Designing a minibinder for the X-box domain of phospholipase C delta-4

A lysine, long and positively charged, stands out among the otherwise nonpolar strand residues of this binding site. It belongs to the target, the PI-PLC X-box domain of human 1-phosphatidylinositol 4,5-bisphosphate phosphodiesterase delta-4. Every structure and change in binding described here comes from computation, and none has been measured.

Target sequence: QDMTQPLNHYFICSSHNTYLVGDQLCGQSSVEGYIRALKRGCRCVEVDVWDGPSGEPVVYHGHTLTSRILFKDVVATVAQYAFQTSDYPVILSLETHCSWEQQQTMARHLTEILGEQLLSTTLDGVLPTQLPSPEELRRKILVKGK

Starting binder, 80 residues: QSIEVHAFPYRGAVGALVFRKGKPPFAVFIPKKNATEEDAEEFERRLRAIYEEAGKDADAFEKRAREYAEKNGGRLIRLD

That lysine is target K144, which hydrogen-bonds to the backbone of the binder's first strand. Each variant makes its swaps in the binder, beginning from the best design so far.

1. What does F19->W do on the second strand? The variant is predicted to bind worse and is dropped. Tryptophan keeps the phenylalanine's contacts with target R43 and I91 and adds target F11, but the backbone hydrogen bond from binder A7 to target K144 disappears. The larger ring may nudge the neighbouring strand out of place.

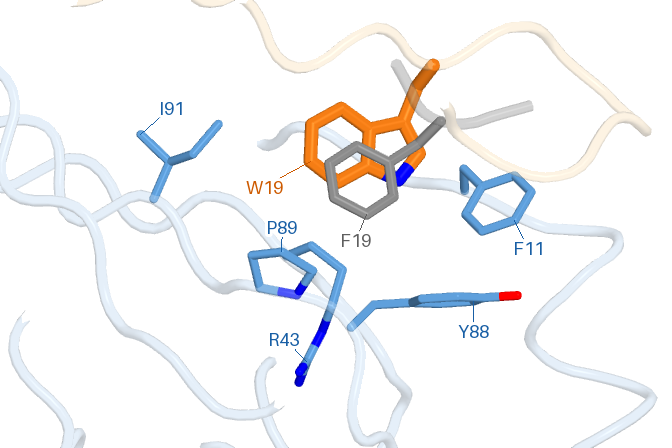
F19->W, with the old side chain in gray, the new in orange, and target F11, R43, Y88, P89 and I91 in blue. Dashes in these pictures mark polar contacts in a single prediction; the text goes by what most predictions agree on, which may be fewer bonds.

2. How does A7->G + K23->R + R75->V fare? Predicted affinity rises slightly, and all three swaps are kept. Glycine preserves the first strand's hydrogen bond to target K144, the loop arginine grazes target F11, and valine takes over the fourth strand's contact with target L131. Binder E44 also gains a salt bridge to target K144. No single swap can be given the credit.

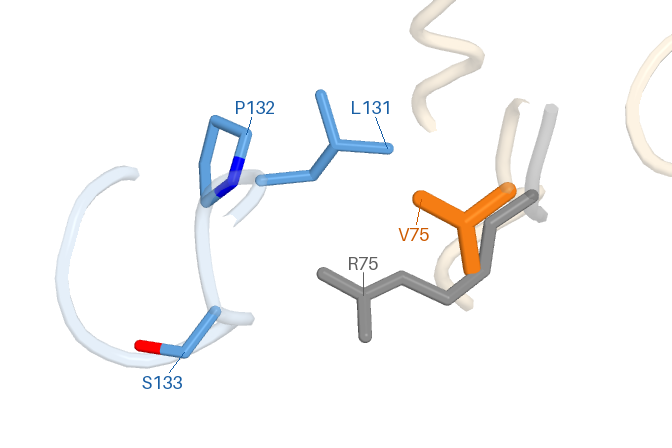
R75->V beside target L131, P132 and S133.

3. What follows from the loop swap R11->Q? It gives a poorer predicted binder, so arginine stays. Glutamine still lies against target L123 and reaches target V126, but lacks the arginine's hydrogen bonds to the backbone of target S120 and T121. Its new contact apparently falls short of replacing them.

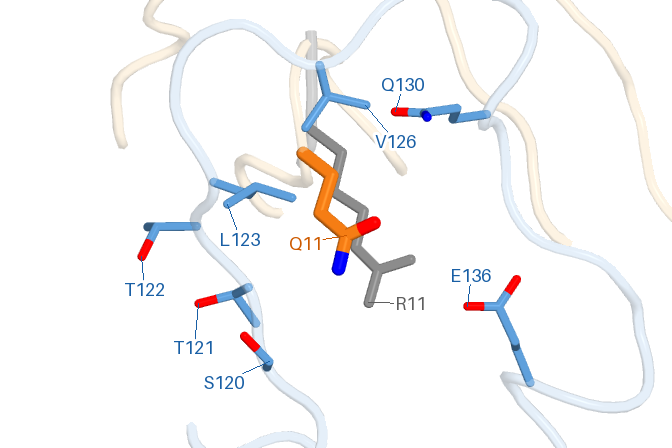
R11->Q with target S120, T121, L123 and V126.

4. Does K21->A, in another loop, make a difference? This variant is predicted to bind better and is carried forward. Lysine only brushes target Y10 and I12, alanine only the tyrosine, and binder I77 gains a contact with target P132. Removing a flexible charge with no partner may help, though these faint contacts explain little.

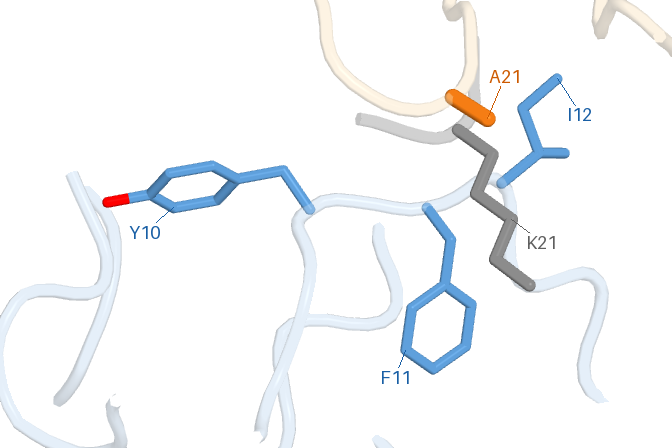
K21->A near target Y10, F11 and I12.

5. What about E4->Q + A21->P + F29->L? Predicted affinity falls, and the swaps are discarded. On the first strand, glutamine adds hydrogen bonds to the backbone of target C13 and S14, while the loop proline makes only glancing contact. On the third strand, leucine keeps target P132 but trades target L137 for L131. Binder Y10, L17 and I77 also lose contacts, so lost packing may outweigh the new bonds.

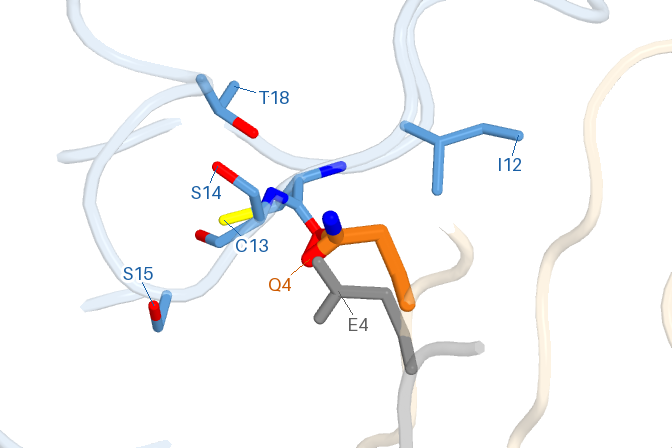
E4->Q alongside target I12, C13 and S14.

6. How does the first strand take H6->F? The swap is predicted to boost binding slightly, and it stays. Phenylalanine rests on target C44 and I91, as histidine does, although binder L17 loses touch with that isoleucine. A nonpolar ring plausibly suits these nonpolar partners better than a polar one.

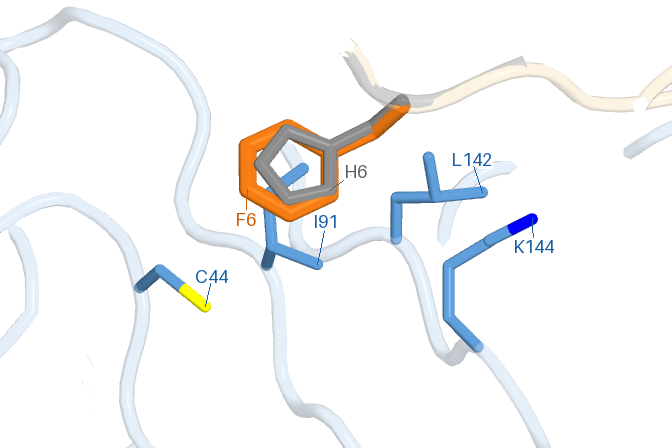
H6->F with target C44, I91, L142 and K144.

7. What happens with R11->I? Predicted binding is about the same, and the swap is not adopted. Arginine's hydrogen bond to target S120, contact with target L123 and salt bridge to target E136 give way to packing against target T122 and L127. Nonpolar contact seems able to compensate here in a way that glutamine cannot.

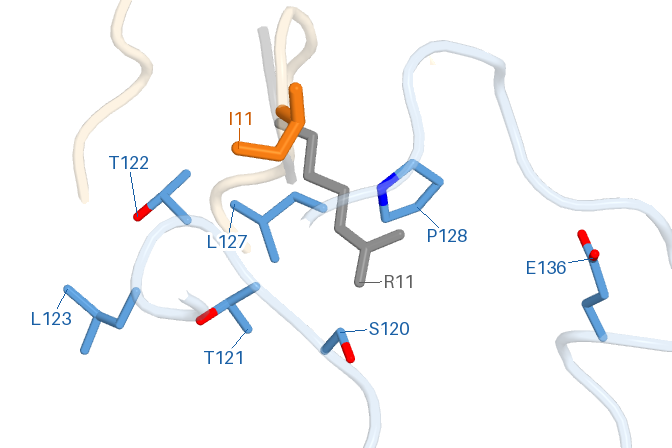
R11->I among target S120, T122, L123, L127 and E136.

8. Where does F19->D + V75->I + R78->F lead? By the model, the variant is far less likely to bind, and it is set aside. Aspartate hydrogen-bonds to the backbone of target F11 and I12, but the ring's packing against target I12, R43 and I91 is gone and the binder shifts. Both fourth-strand positions keep their partners, target L131 and P134. A charge on a largely nonpolar patch is the likeliest cause, though it is not tested alone.

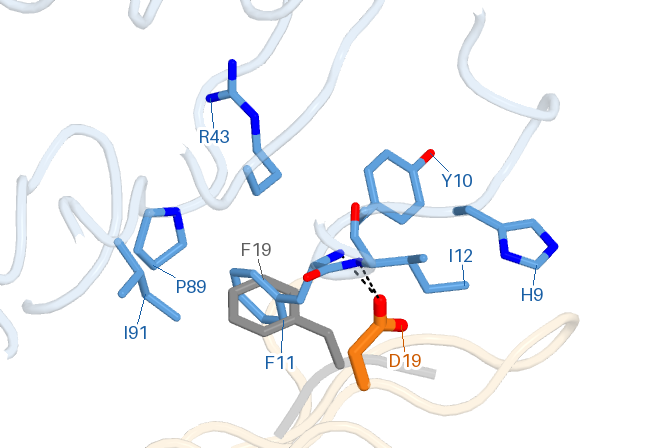
F19->D with target F11, I12, R43 and I91.

9. What comes of R11->E + R23->K + F29->S? Predicted affinity falls steeply, and none is kept. The binder settles differently, with glutamate at target P128 and T129, away from arginine's salt-bridge partner, target E136. Serine merely skims target L131, whereas phenylalanine covers target P132 and L137. Binder position 23 has no lasting contact either way. Both charge reversal and loss of the ring could contribute.

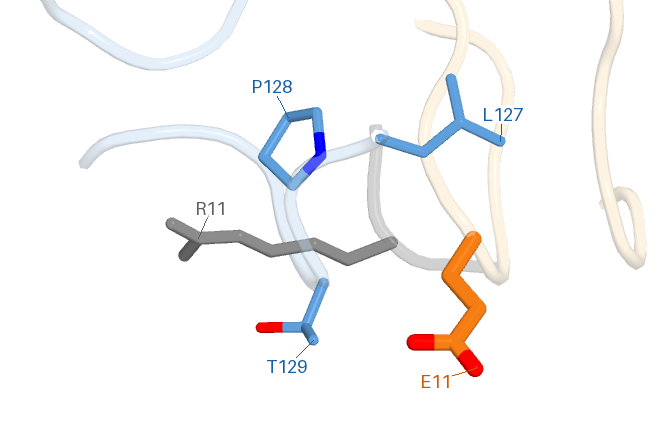
R11->E, with the old binder laid onto the new pose, near target L127, P128 and T129.

10. Does L79->I matter in the binder's tail? Predicted affinity hardly moves, so leucine remains. Isoleucine holds target P89 and L137 but gives up target Y88 and P134 and a backbone hydrogen bond to target R138. The retained nonpolar packing, perhaps helped by new contacts elsewhere, appears sufficient.

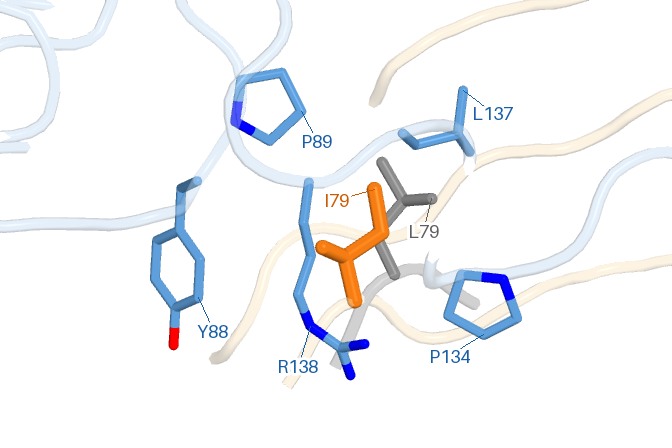
L79->I beside target Y88, P89, P134, L137 and R138.

11. What is the effect of L17->F + K32->M? The result is a better predicted binder, which becomes the best design so far. On the second strand, leucine reaches only target P89, whereas phenylalanine also meets target L119, L137 and L142. Binder loop position 32 makes no stable contact before or after. The larger ring probably fills a leucine-lined hollow, although the swaps are not tested separately.

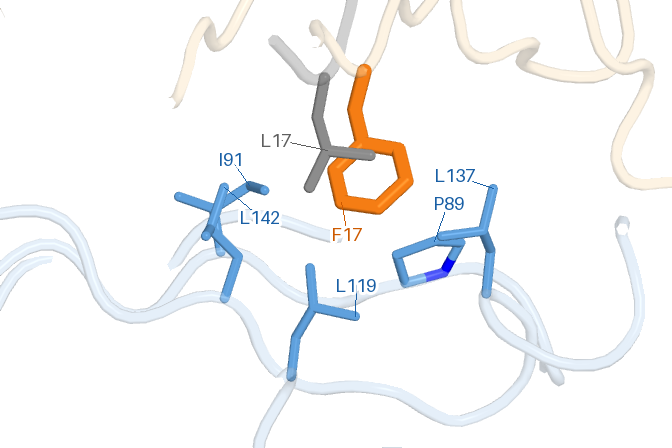
L17->F with target P89, I91, L119, L137 and L142.

12. How does F8->V + R11->I turn out? It is predicted to bind far worse and is rejected. The model cannot place this binder reliably, so its contacts are unknown. Before the swaps, binder F8 lies against target L119 and L142. Because R11->I alone changes little in an earlier design, suspicion falls on valine being too small for that patch.

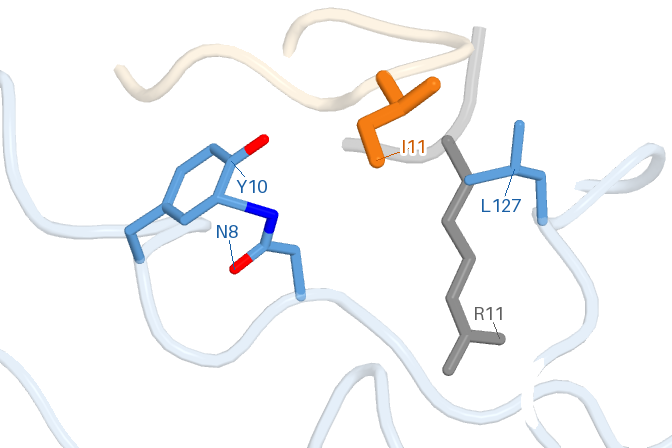
R11->I, with the old binder laid onto the new pose, near target N8, Y10 and L127.

13. And G7->Y, on the first strand? The model rates it much less likely to bind, so glycine stays. Glycine's backbone hydrogen-bonds to target K144, while the tyrosine variant has no dependable placement. Since alanine can make the same bond, this position may have room only for small residues.

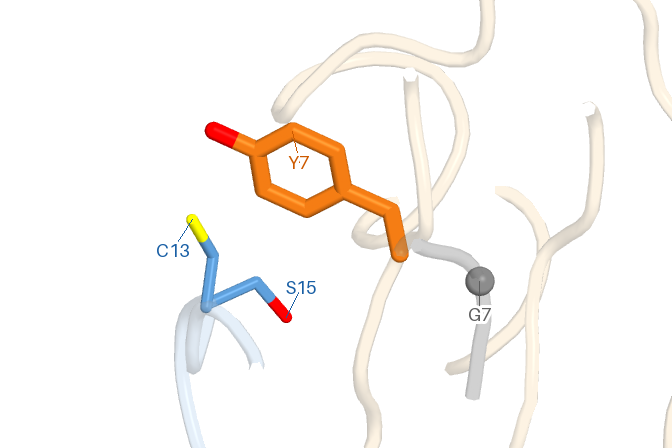
G7->Y with target C13 and S15.

14. What does the loop swap P25->I bring? It is predicted to diminish binding greatly and is left behind. Proline sits against target Y88, but isoleucine finds no lasting partner, and binder L79 loses target Y88 and L137. Proline's rigid ring may both fit the tyrosine and hold this edge of the interface in shape.

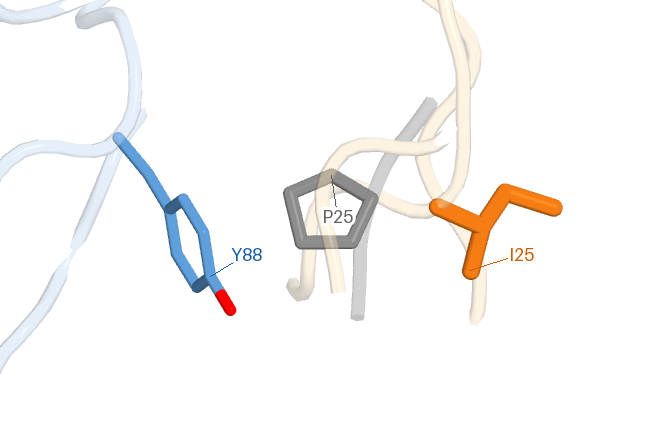
P25->I and target Y88.

15. What changes with S2->F, near the start of the chain? Predicted binding is essentially level, and serine is retained. Serine just grazes target I12, and phenylalanine makes no consistent contact. A large nonpolar group presumably offers little without a surface to cover.

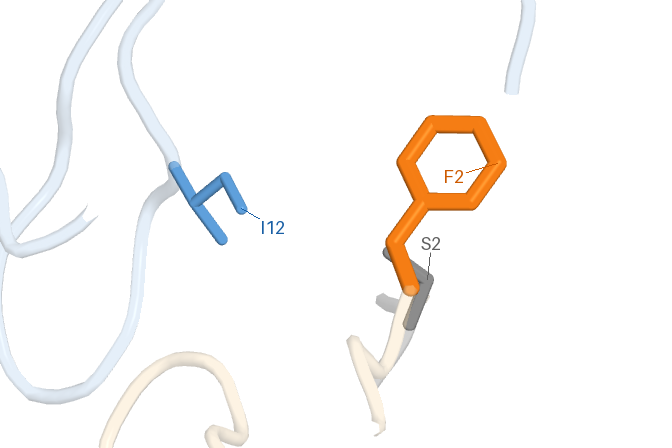
S2->F and target I12.

16. How does the binder respond to R11->Y + F29->Y? It becomes a far poorer predicted binder, and neither swap is kept. The loop tyrosine touches target L123 and P128 but lacks arginine's hydrogen bonds to the backbone of target S120, T121 and T122. The strand tyrosine keeps target P132 and L137 and adds target L131, while the binder as a whole moves. Either a poorly fitting loop or a hydroxyl on a nonpolar patch could be responsible.

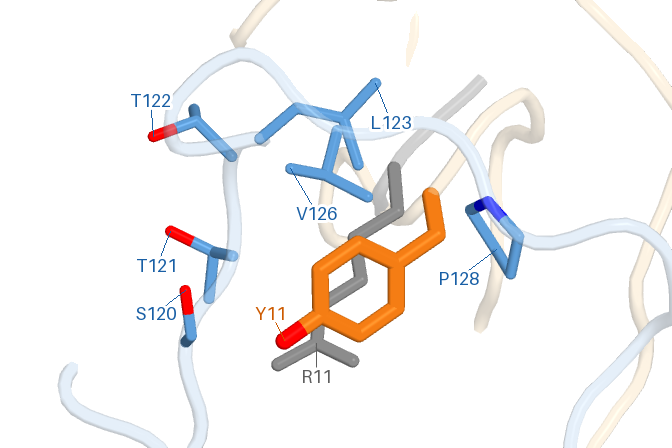
R11->Y with target S120, T121, T122, L123 and P128.

17. What does F6->L do on the first strand? Predicted affinity falls sharply, so phenylalanine stays. Leucine still meets target I91 and K144 but no longer reaches target C44. Histidine and phenylalanine both touch that cysteine, which suggests that a flat ring's shape and reach count for more here than nonpolar character alone.

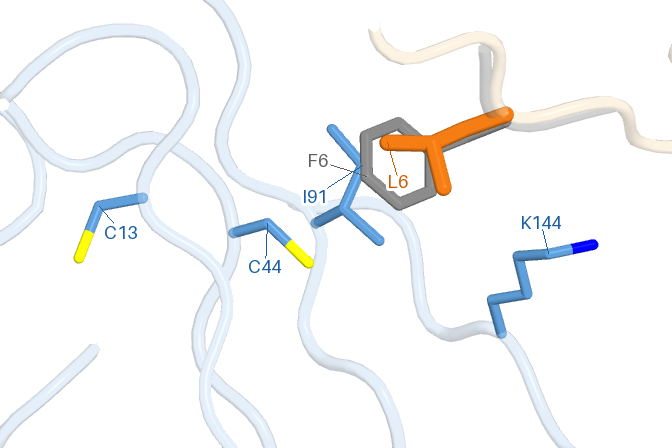
F6->L beside target C13, C44, I91 and K144.

The best design overall is variant 11, which carries H6->F + A7->G + L17->F + K21->A + K23->R + K32->M + R75->V and is predicted to bind far better than the starting binder. Its interface is modelled with confidence.

Final sequence: QSIEVFGFPYRGAVGAFVFRAGRPPFAVFIPMKNATEEDAEEFERRLRAIYEEAGKDADAFEKRAREYAEKNGGVLIRLD

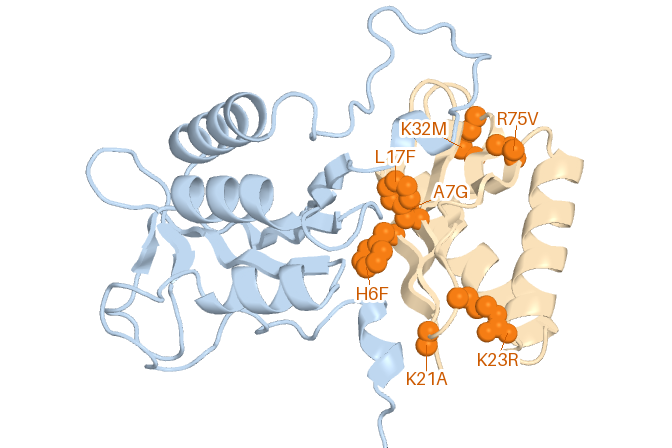
The whole final complex, with the target in pale blue, the binder in pale orange and side chains that differ from the start as orange spheres.

Against this target, the predictions favor a sheet that presents aromatic rings to a broad nonpolar surface. Binder F6 covers target C44 and I91, binder F8 and F17 share target L119 and L142, binder F19 meets target R43 and I91, and binder F29 lies on target P132 and L137. Support for the rings at binder positions 8, 17 and 29 comes only from combined swaps.

Around this core, the model prefers a small residue at binder position 7, whose backbone joins binder E44 in holding target K144, and a proline at position 25 against target Y88. Alanine does better than lysine at binder position 21. Position 11 accepts arginine or isoleucine ahead of glutamine, and position 79 takes leucine or isoleucine. The predictions argue against bulk at binder position 7, tryptophan at 19, loss of the proline at 25, and small or charged replacements for the central phenylalanines.